# Mutating a nanobody against a phage methyltransferase

The target was the phage N-6-adenine-methyltransferase from Spirabiliibacterium.

Target sequence: MKAGKSIKLKPKDYWSTPRDVFKGIERITSLRFELDACANAQNTKCSQFITEQQNTLATEWGRNRAVFMNPPYSKPLPFVERAIRARDEEDCNVAVLLNADTSTRWFNLIAEHAQEIFFITQGRVAFLDYRTGKAIRRNNRPQLIACFYNDSHKPWLDGQVTHYIPLKELINA

Starting nanobody, numbered sequentially along the chain: EVQLVESGGGLVQAGESLRLSCAASGSIASFRLLGWYRQPPGKQREGVAAITRSGKTHYAESVKGRFAISKANAKNTVYLQMNSLRPEDTAVYYCKVTRKVKSYWGQGTQVTVSS

Here is the predicted structure of the unmutated complex.
């Protein structure tokens, strides 16, 4: 692969996850996230985070960490691949918030590798503009949460489990 | 496809021990998770014990301290040592192994504990 080719990011790639959605993801995964893998100082959900400049694709995440990632949506495939490697090579537990687009190559990886998949139903995530903190009203895509667990987390899962969770239930305890 | 055969079940009195074995038709060294589940009469199947590829173990609270899971990769076998058995441990016990995201189940072996 040529190392000089950069990913061209679109404005939607900078949308921030609402706090209530983040807390909902912690509840349904039974994880307390330690690292926000795609963030900046203004929008991070964790005290530790990796910025665009630091490049999460080329940075170690740390061993046995709980990691949240809301990656750029314009080219999700390398970020899904990075999450799988973090589980397999760094023993991480990773939750990835993505568009629910089942026809893509990166969804094929989710289908092959994730222990849990949560399709968010009955609403769409109200992402925030990280620059203002204000809700972005025009998210026109549904989301899912793809979960890549190490061997120790949720040992009673029976293979891959797919859930359908209404948005209201995700954001309410 | 992986085939699993449980053995070692039977009828015992409370306080006694049993050892269950689960022989796999192929290598177990690469499985992410191997475990034992049980289905008590009239109840749903529940997890009992699990062992990871690296050897870390997990137990249901109701069996912790009394049951011990182990594996022998060279024999493609996972074991469940069940000590201090109680009538409430009566169930059909199932072996399960997970490769990637797919799980394979055994046929089950009956354990009956009389008071």

All structures and binding outcomes described here were predicted by computer rather than measured.

## 1. R32->G + H58->Y

In the starting nanobody, R32 of CDR1 lay against target D151, and H58 of CDR2 against target S152 and P155. The candidate was disfavored by the calculation and dropped. It could not be placed reliably on the target. Removing the arginine side chain may have cost a useful contact, but neither mutation was tested alone.

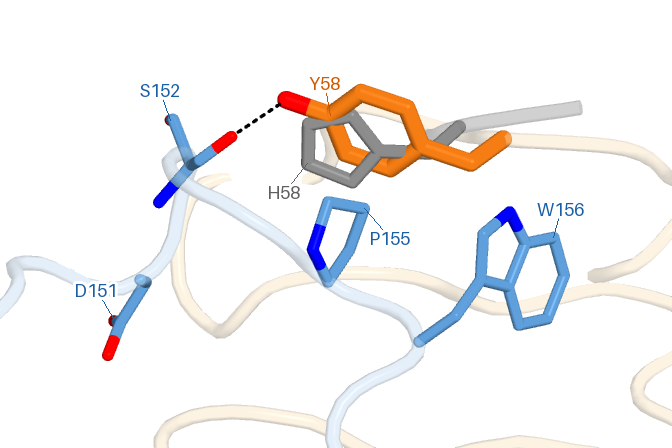
H58->Y, with the old side chain gray, the new one orange, and target D151, S152, P155 and W156 blue. Throughout, dashed lines are the polar contacts of just the one model drawn; the text goes by what most predictions agree on, which may be fewer bonds.

## 2. T57->L + T98->I

Neither threonine, in CDR2 and CDR3 respectively, touched the target consistently. This pair outperformed the start in silico and became the working design. L57 still had no regular partner, while I98 grazed target L157 and G159, and binder K56 now met target S152. Isoleucine may have suited that nonpolar spot better than threonine, though the credit could not be divided.

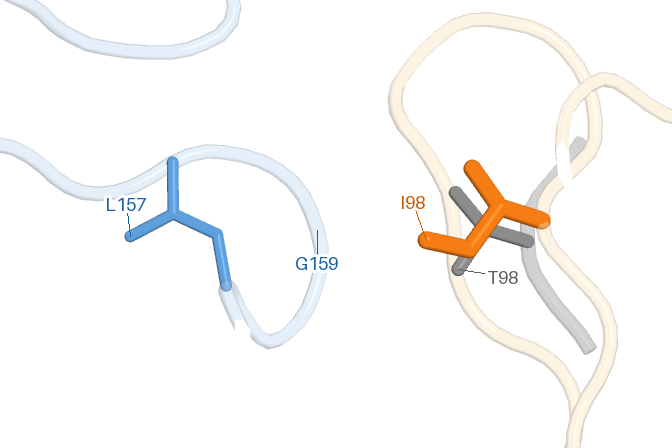
T98->I beside target L157 and G159.

## 3. R32->N + S103->G

Binder R32 now touched target Q115, hydrogen-bonded to the N150 backbone and formed a salt bridge with D151. S103 of CDR3 hydrogen-bonded to target D158 and the G159 backbone. Together the mutations were predicted to diminish binding and were discarded. N32 had no lasting contact, and G103 only brushed G159. The lost polar bonds probably outweighed new contacts elsewhere.

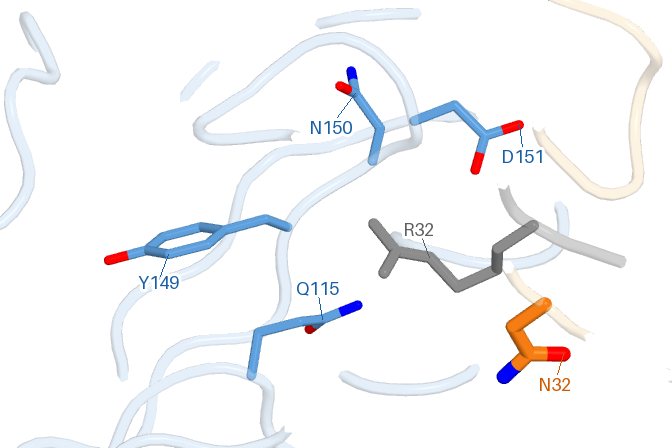
R32->N with target Q115, N150 and D151.

## 4. I98->F

Binder I98 made light contact with target L157 and G159. Phenylalanine underperformed by a wide margin in silico, so isoleucine stayed. No dependable complex emerged, perhaps because a rigid ring needed more room than this target loop offered.

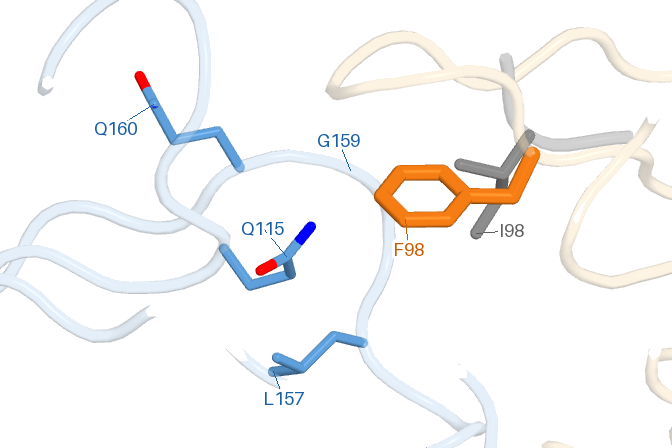
I98->F near target L157, G159 and Q160.

## 5. R32->L

This mutation replaced the binder arginine that reached target Q115, N150 and D151. The calculation strongly disfavored it, and R32 was retained. The nanobody's position became uncertain. Leucine offers hydrophobic bulk but neither charge nor side-chain hydrogen bonds, suggesting that arginine's long reach and polar tip mattered.

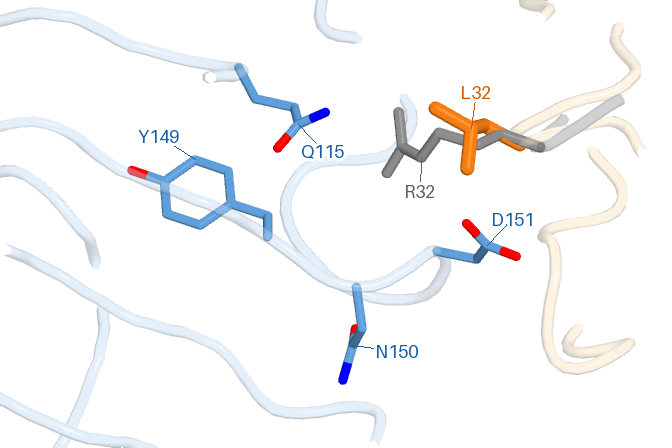
R32->L laid onto the earlier design's pose, with target Q115, N150 and D151.

## 6. Y59->D

Y59 of CDR2 only skimmed target W156. Predicted binding was essentially unchanged, and the working design kept tyrosine. D59 skimmed W156 too. Such indifference to exchanging a ring for a small acid suggested a peripheral position.

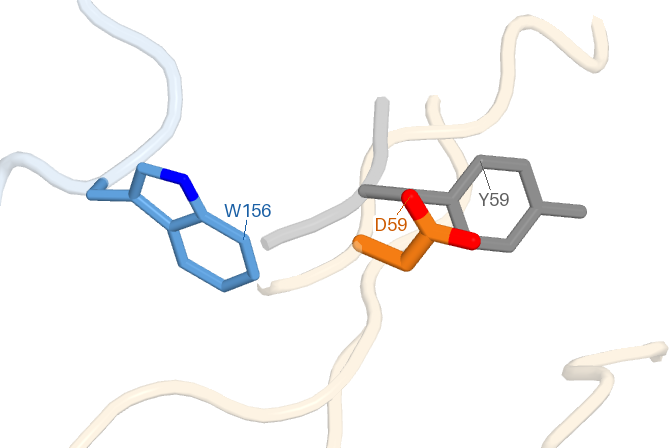
Y59->D beside target W156.

## 7. S103->D

Binder S103 formed hydrogen bonds with target D158 and the G159 backbone. Aspartate was predicted to boost binding and entered the working design. It kept the G159 bond and rested against D158, although both side chains were negative.

Other contacts shifted. Binder T52 and S54 gained hydrogen bonds to target D151, binder R32 left D151 and bonded to the G159 backbone, and binder K96 lost its bond to the target L157 backbone. This rearrangement may have offset the repulsion; the local contacts alone did not explain the gain.

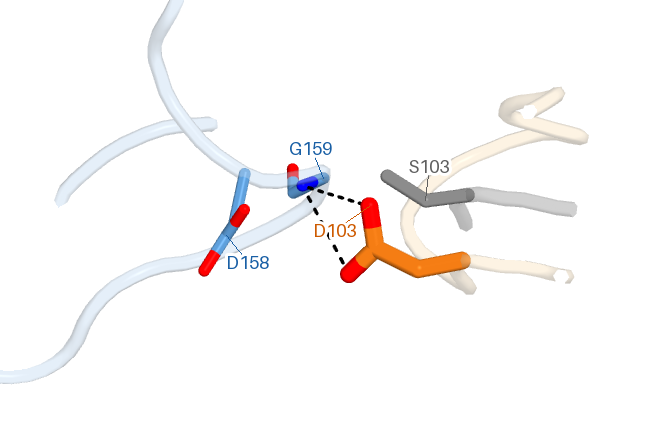
S103->D with target D158 and G159.

## 8. Y59->F

Binder Y59 still lay at the edge of target W156. Removing its hydroxyl made little difference in silico, and the mutation was not kept. F59 made the same faint contact, again suggesting a permissive position. A new hydrogen bond from binder Y37 to the W156 backbone brought no evident advantage.

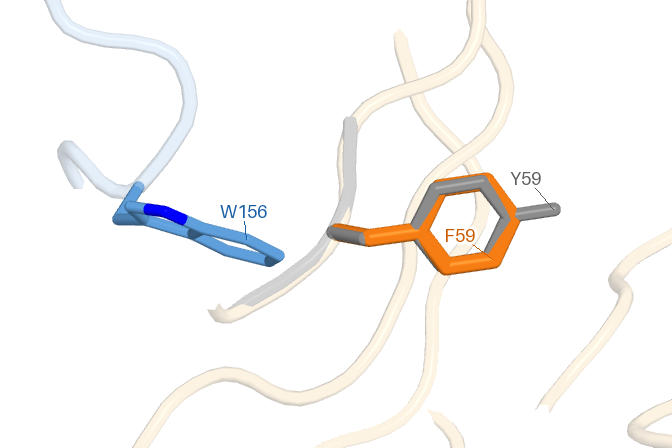
Y59->F beside target W156.

## 9. R32->K + Y59->N

Binder R32 contacted target Q115 and the G159 backbone, while binder Y59 grazed W156. The pair was heavily disfavored by the calculation and set aside. No trustworthy arrangement was found. Since position 59 had tolerated other mutations, lysine was the likelier, though unproven, cause: it keeps the charge but lacks arginine's broad hydrogen-bonding group.

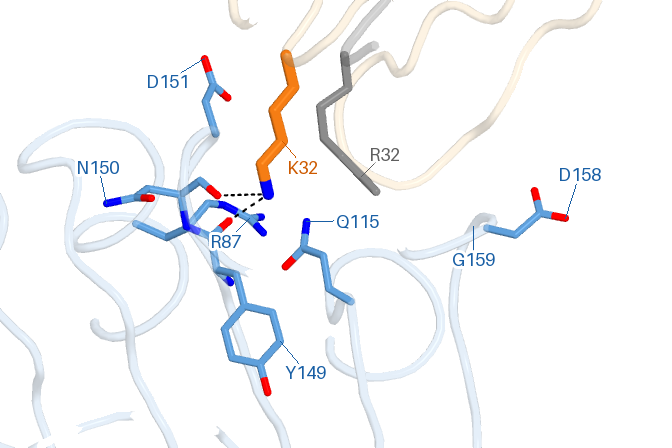
R32->K with target Q115, N150, D151 and G159.

## 10. R32->V + T52->W

Here binder R32, the partner of target Q115 and G159, changed alongside T52 of CDR2, which hydrogen-bonded to target D151. A large loss of binding was predicted, and neither mutation was kept. The complex was too uncertain to interpret. Valine's short reach, crowding by tryptophan, or both could have been responsible.

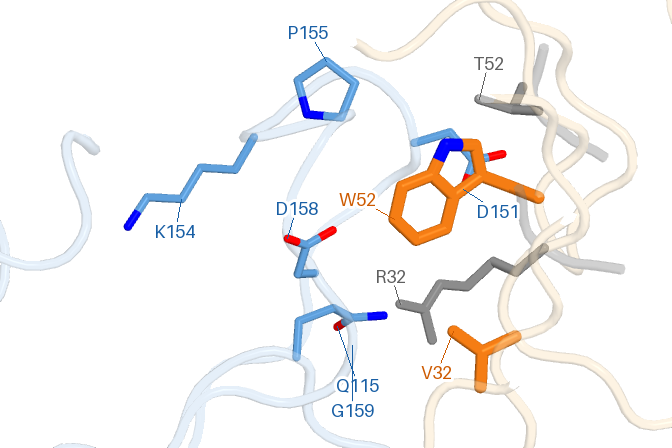
R32->V + T52->W with target Q115, D151, P155 and G159.

## 11. S54->R + D103->E

S54 of CDR2 hydrogen-bonded to target D151, and binder D103 touched D158 while bonding to the G159 backbone. This candidate greatly underperformed in silico and was dropped. R54 formed a salt bridge with target D91 but approached the like charge of target R63. E103 remained beside D158 without the G159 bond, and binder R32 and T52 also lost hydrogen bonds. Repulsion with less compensation was a plausible reason.

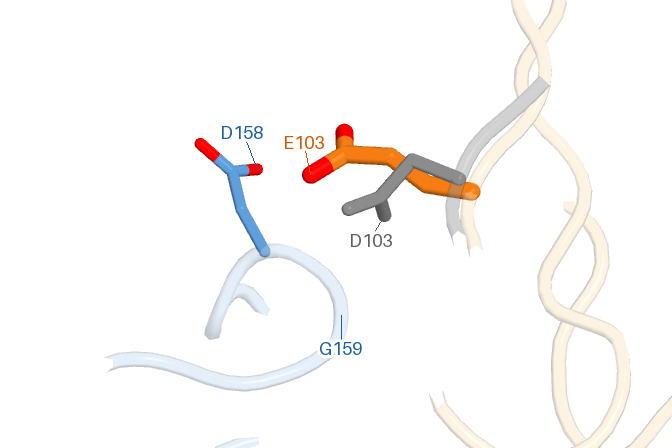
D103->E with target D158 and G159.

## 12. H58->N + I98->R

Binder H58 bonded to the target D151 backbone and lay against S152, P155 and W156, while binder I98 rested on target G159. The mutations were predicted to diminish binding sharply, so the working design stood. No reliable binding mode appeared. Asparagine may have covered too little surface, or arginine may have been too long and polar for its spot.

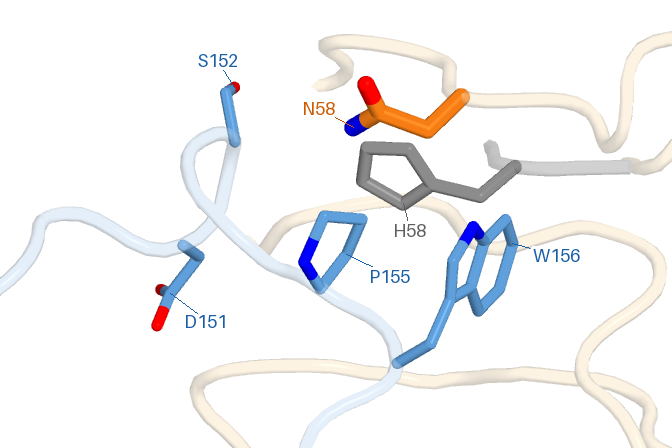
H58->N with target D151, S152, P155 and W156.

## 13. L33->F + I98->P

L33 of CDR1 lightly touched target P155, and binder I98 sat against G159. The calculation strongly disfavored this pair, which was discarded. The nanobody had no well-defined placement. Proline could have distorted the CDR3 backbone, and phenylalanine could have crowded P155.

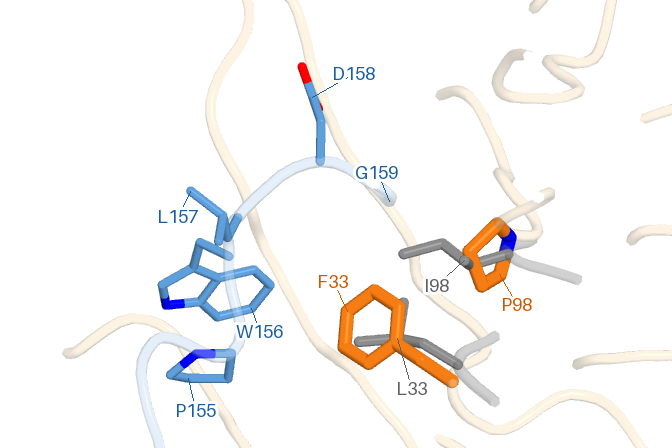
L33->F + I98->P laid onto the earlier design's pose, with target P155 through G159.

## 14. H58->F + V101->I

Binder H58 contacted target D151, S152, P155 and W156, while V101 of CDR3 lay against target E112, H113 and Q160. The candidate was favored by the calculation and became the working design. F58 kept the S152 and P155 contacts, and I101 kept all of valine's partners.

Binder R53 gained a salt bridge with target D151 as binder T52 and S54 lost their hydrogen bonds to it. Binder R32 returned from G159 to target N150 and D151. Better nonpolar packing or this polar rearrangement may have helped, but neither mutation was isolated.

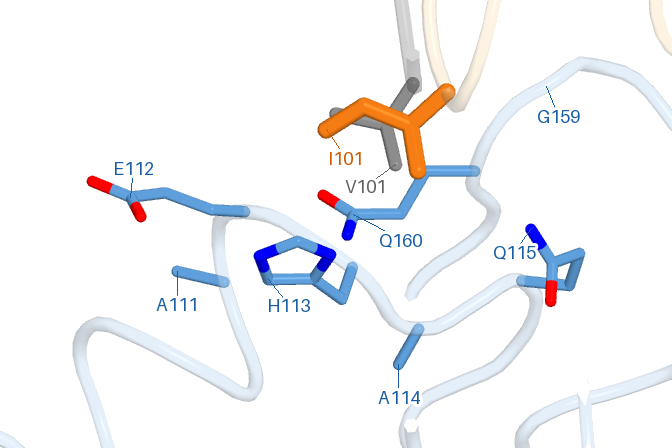
V101->I with target E112, H113 and Q160.

## 15. R53->L

R53 of CDR2 formed a salt bridge with target D151. Leucine underperformed severely in silico, and arginine stayed. L53 merely brushed D151, and binder R32 lost its contacts with target N150 and D151, although binder K56 gained a hydrogen bond to target S152. The salt bridge therefore seemed to support neighboring contacts as well.

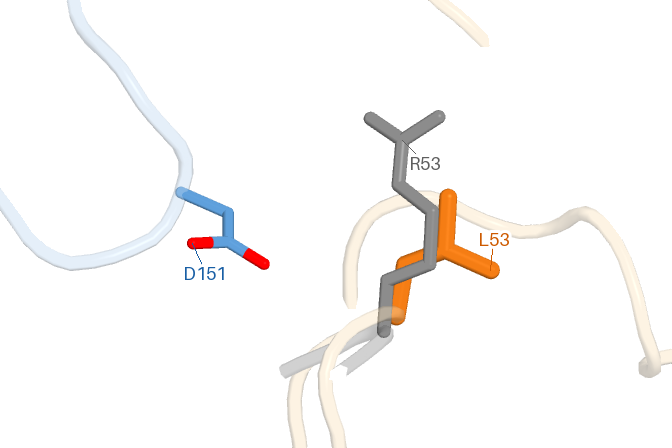
R53->L beside target D151.

## What the predictions favored

Candidate 14 was the best overall. It carried T57->L + H58->F + T98->I + V101->I + S103->D, far outperformed the start in silico, and had a confidently predicted interface.

Final sequence: EVQLVESGGGLVQAGESLRLSCAASGSIASFRLLGWYRQPPGKQREGVAAITRSGKLFYAESVKGRFAISKANAKNTVYLQMNSLRPEDTAVYYCKVIRKIKDYWGQGTQVTVSS

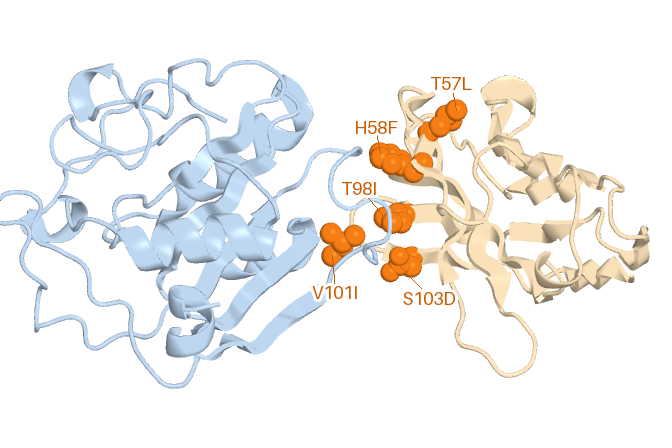
The final complex, with the target pale blue, the binder pale orange, and side chains differing from the start as orange spheres.

The predictions favored arginines at binder positions 32 and 53, both near target D151; leucine at either was very costly. They also favored aspartate over serine at 103, bonded to the target G159 backbone despite the nearby D158, which paired with binder K96.

Nonpolar side chains carried much of the remaining interface: binder L33 and F58 against target P155, framework Y37 and CDR2 A50 against W156, binder I98 against G159, and binder I101 against E112, H113 and Q160. F58, I98 and I101 arrived in paired mutations, so their individual benefits remained uncertain. Position 59 tolerated both an acid and a ring.

The calculations argued against replacing either arginine or placing phenylalanine at 98. On the weaker evidence of paired mutations, they also discouraged arginine or proline at 98, glycine or glutamate at 103, asparagine at 58, and bulkier residues at 33, 52 and 54.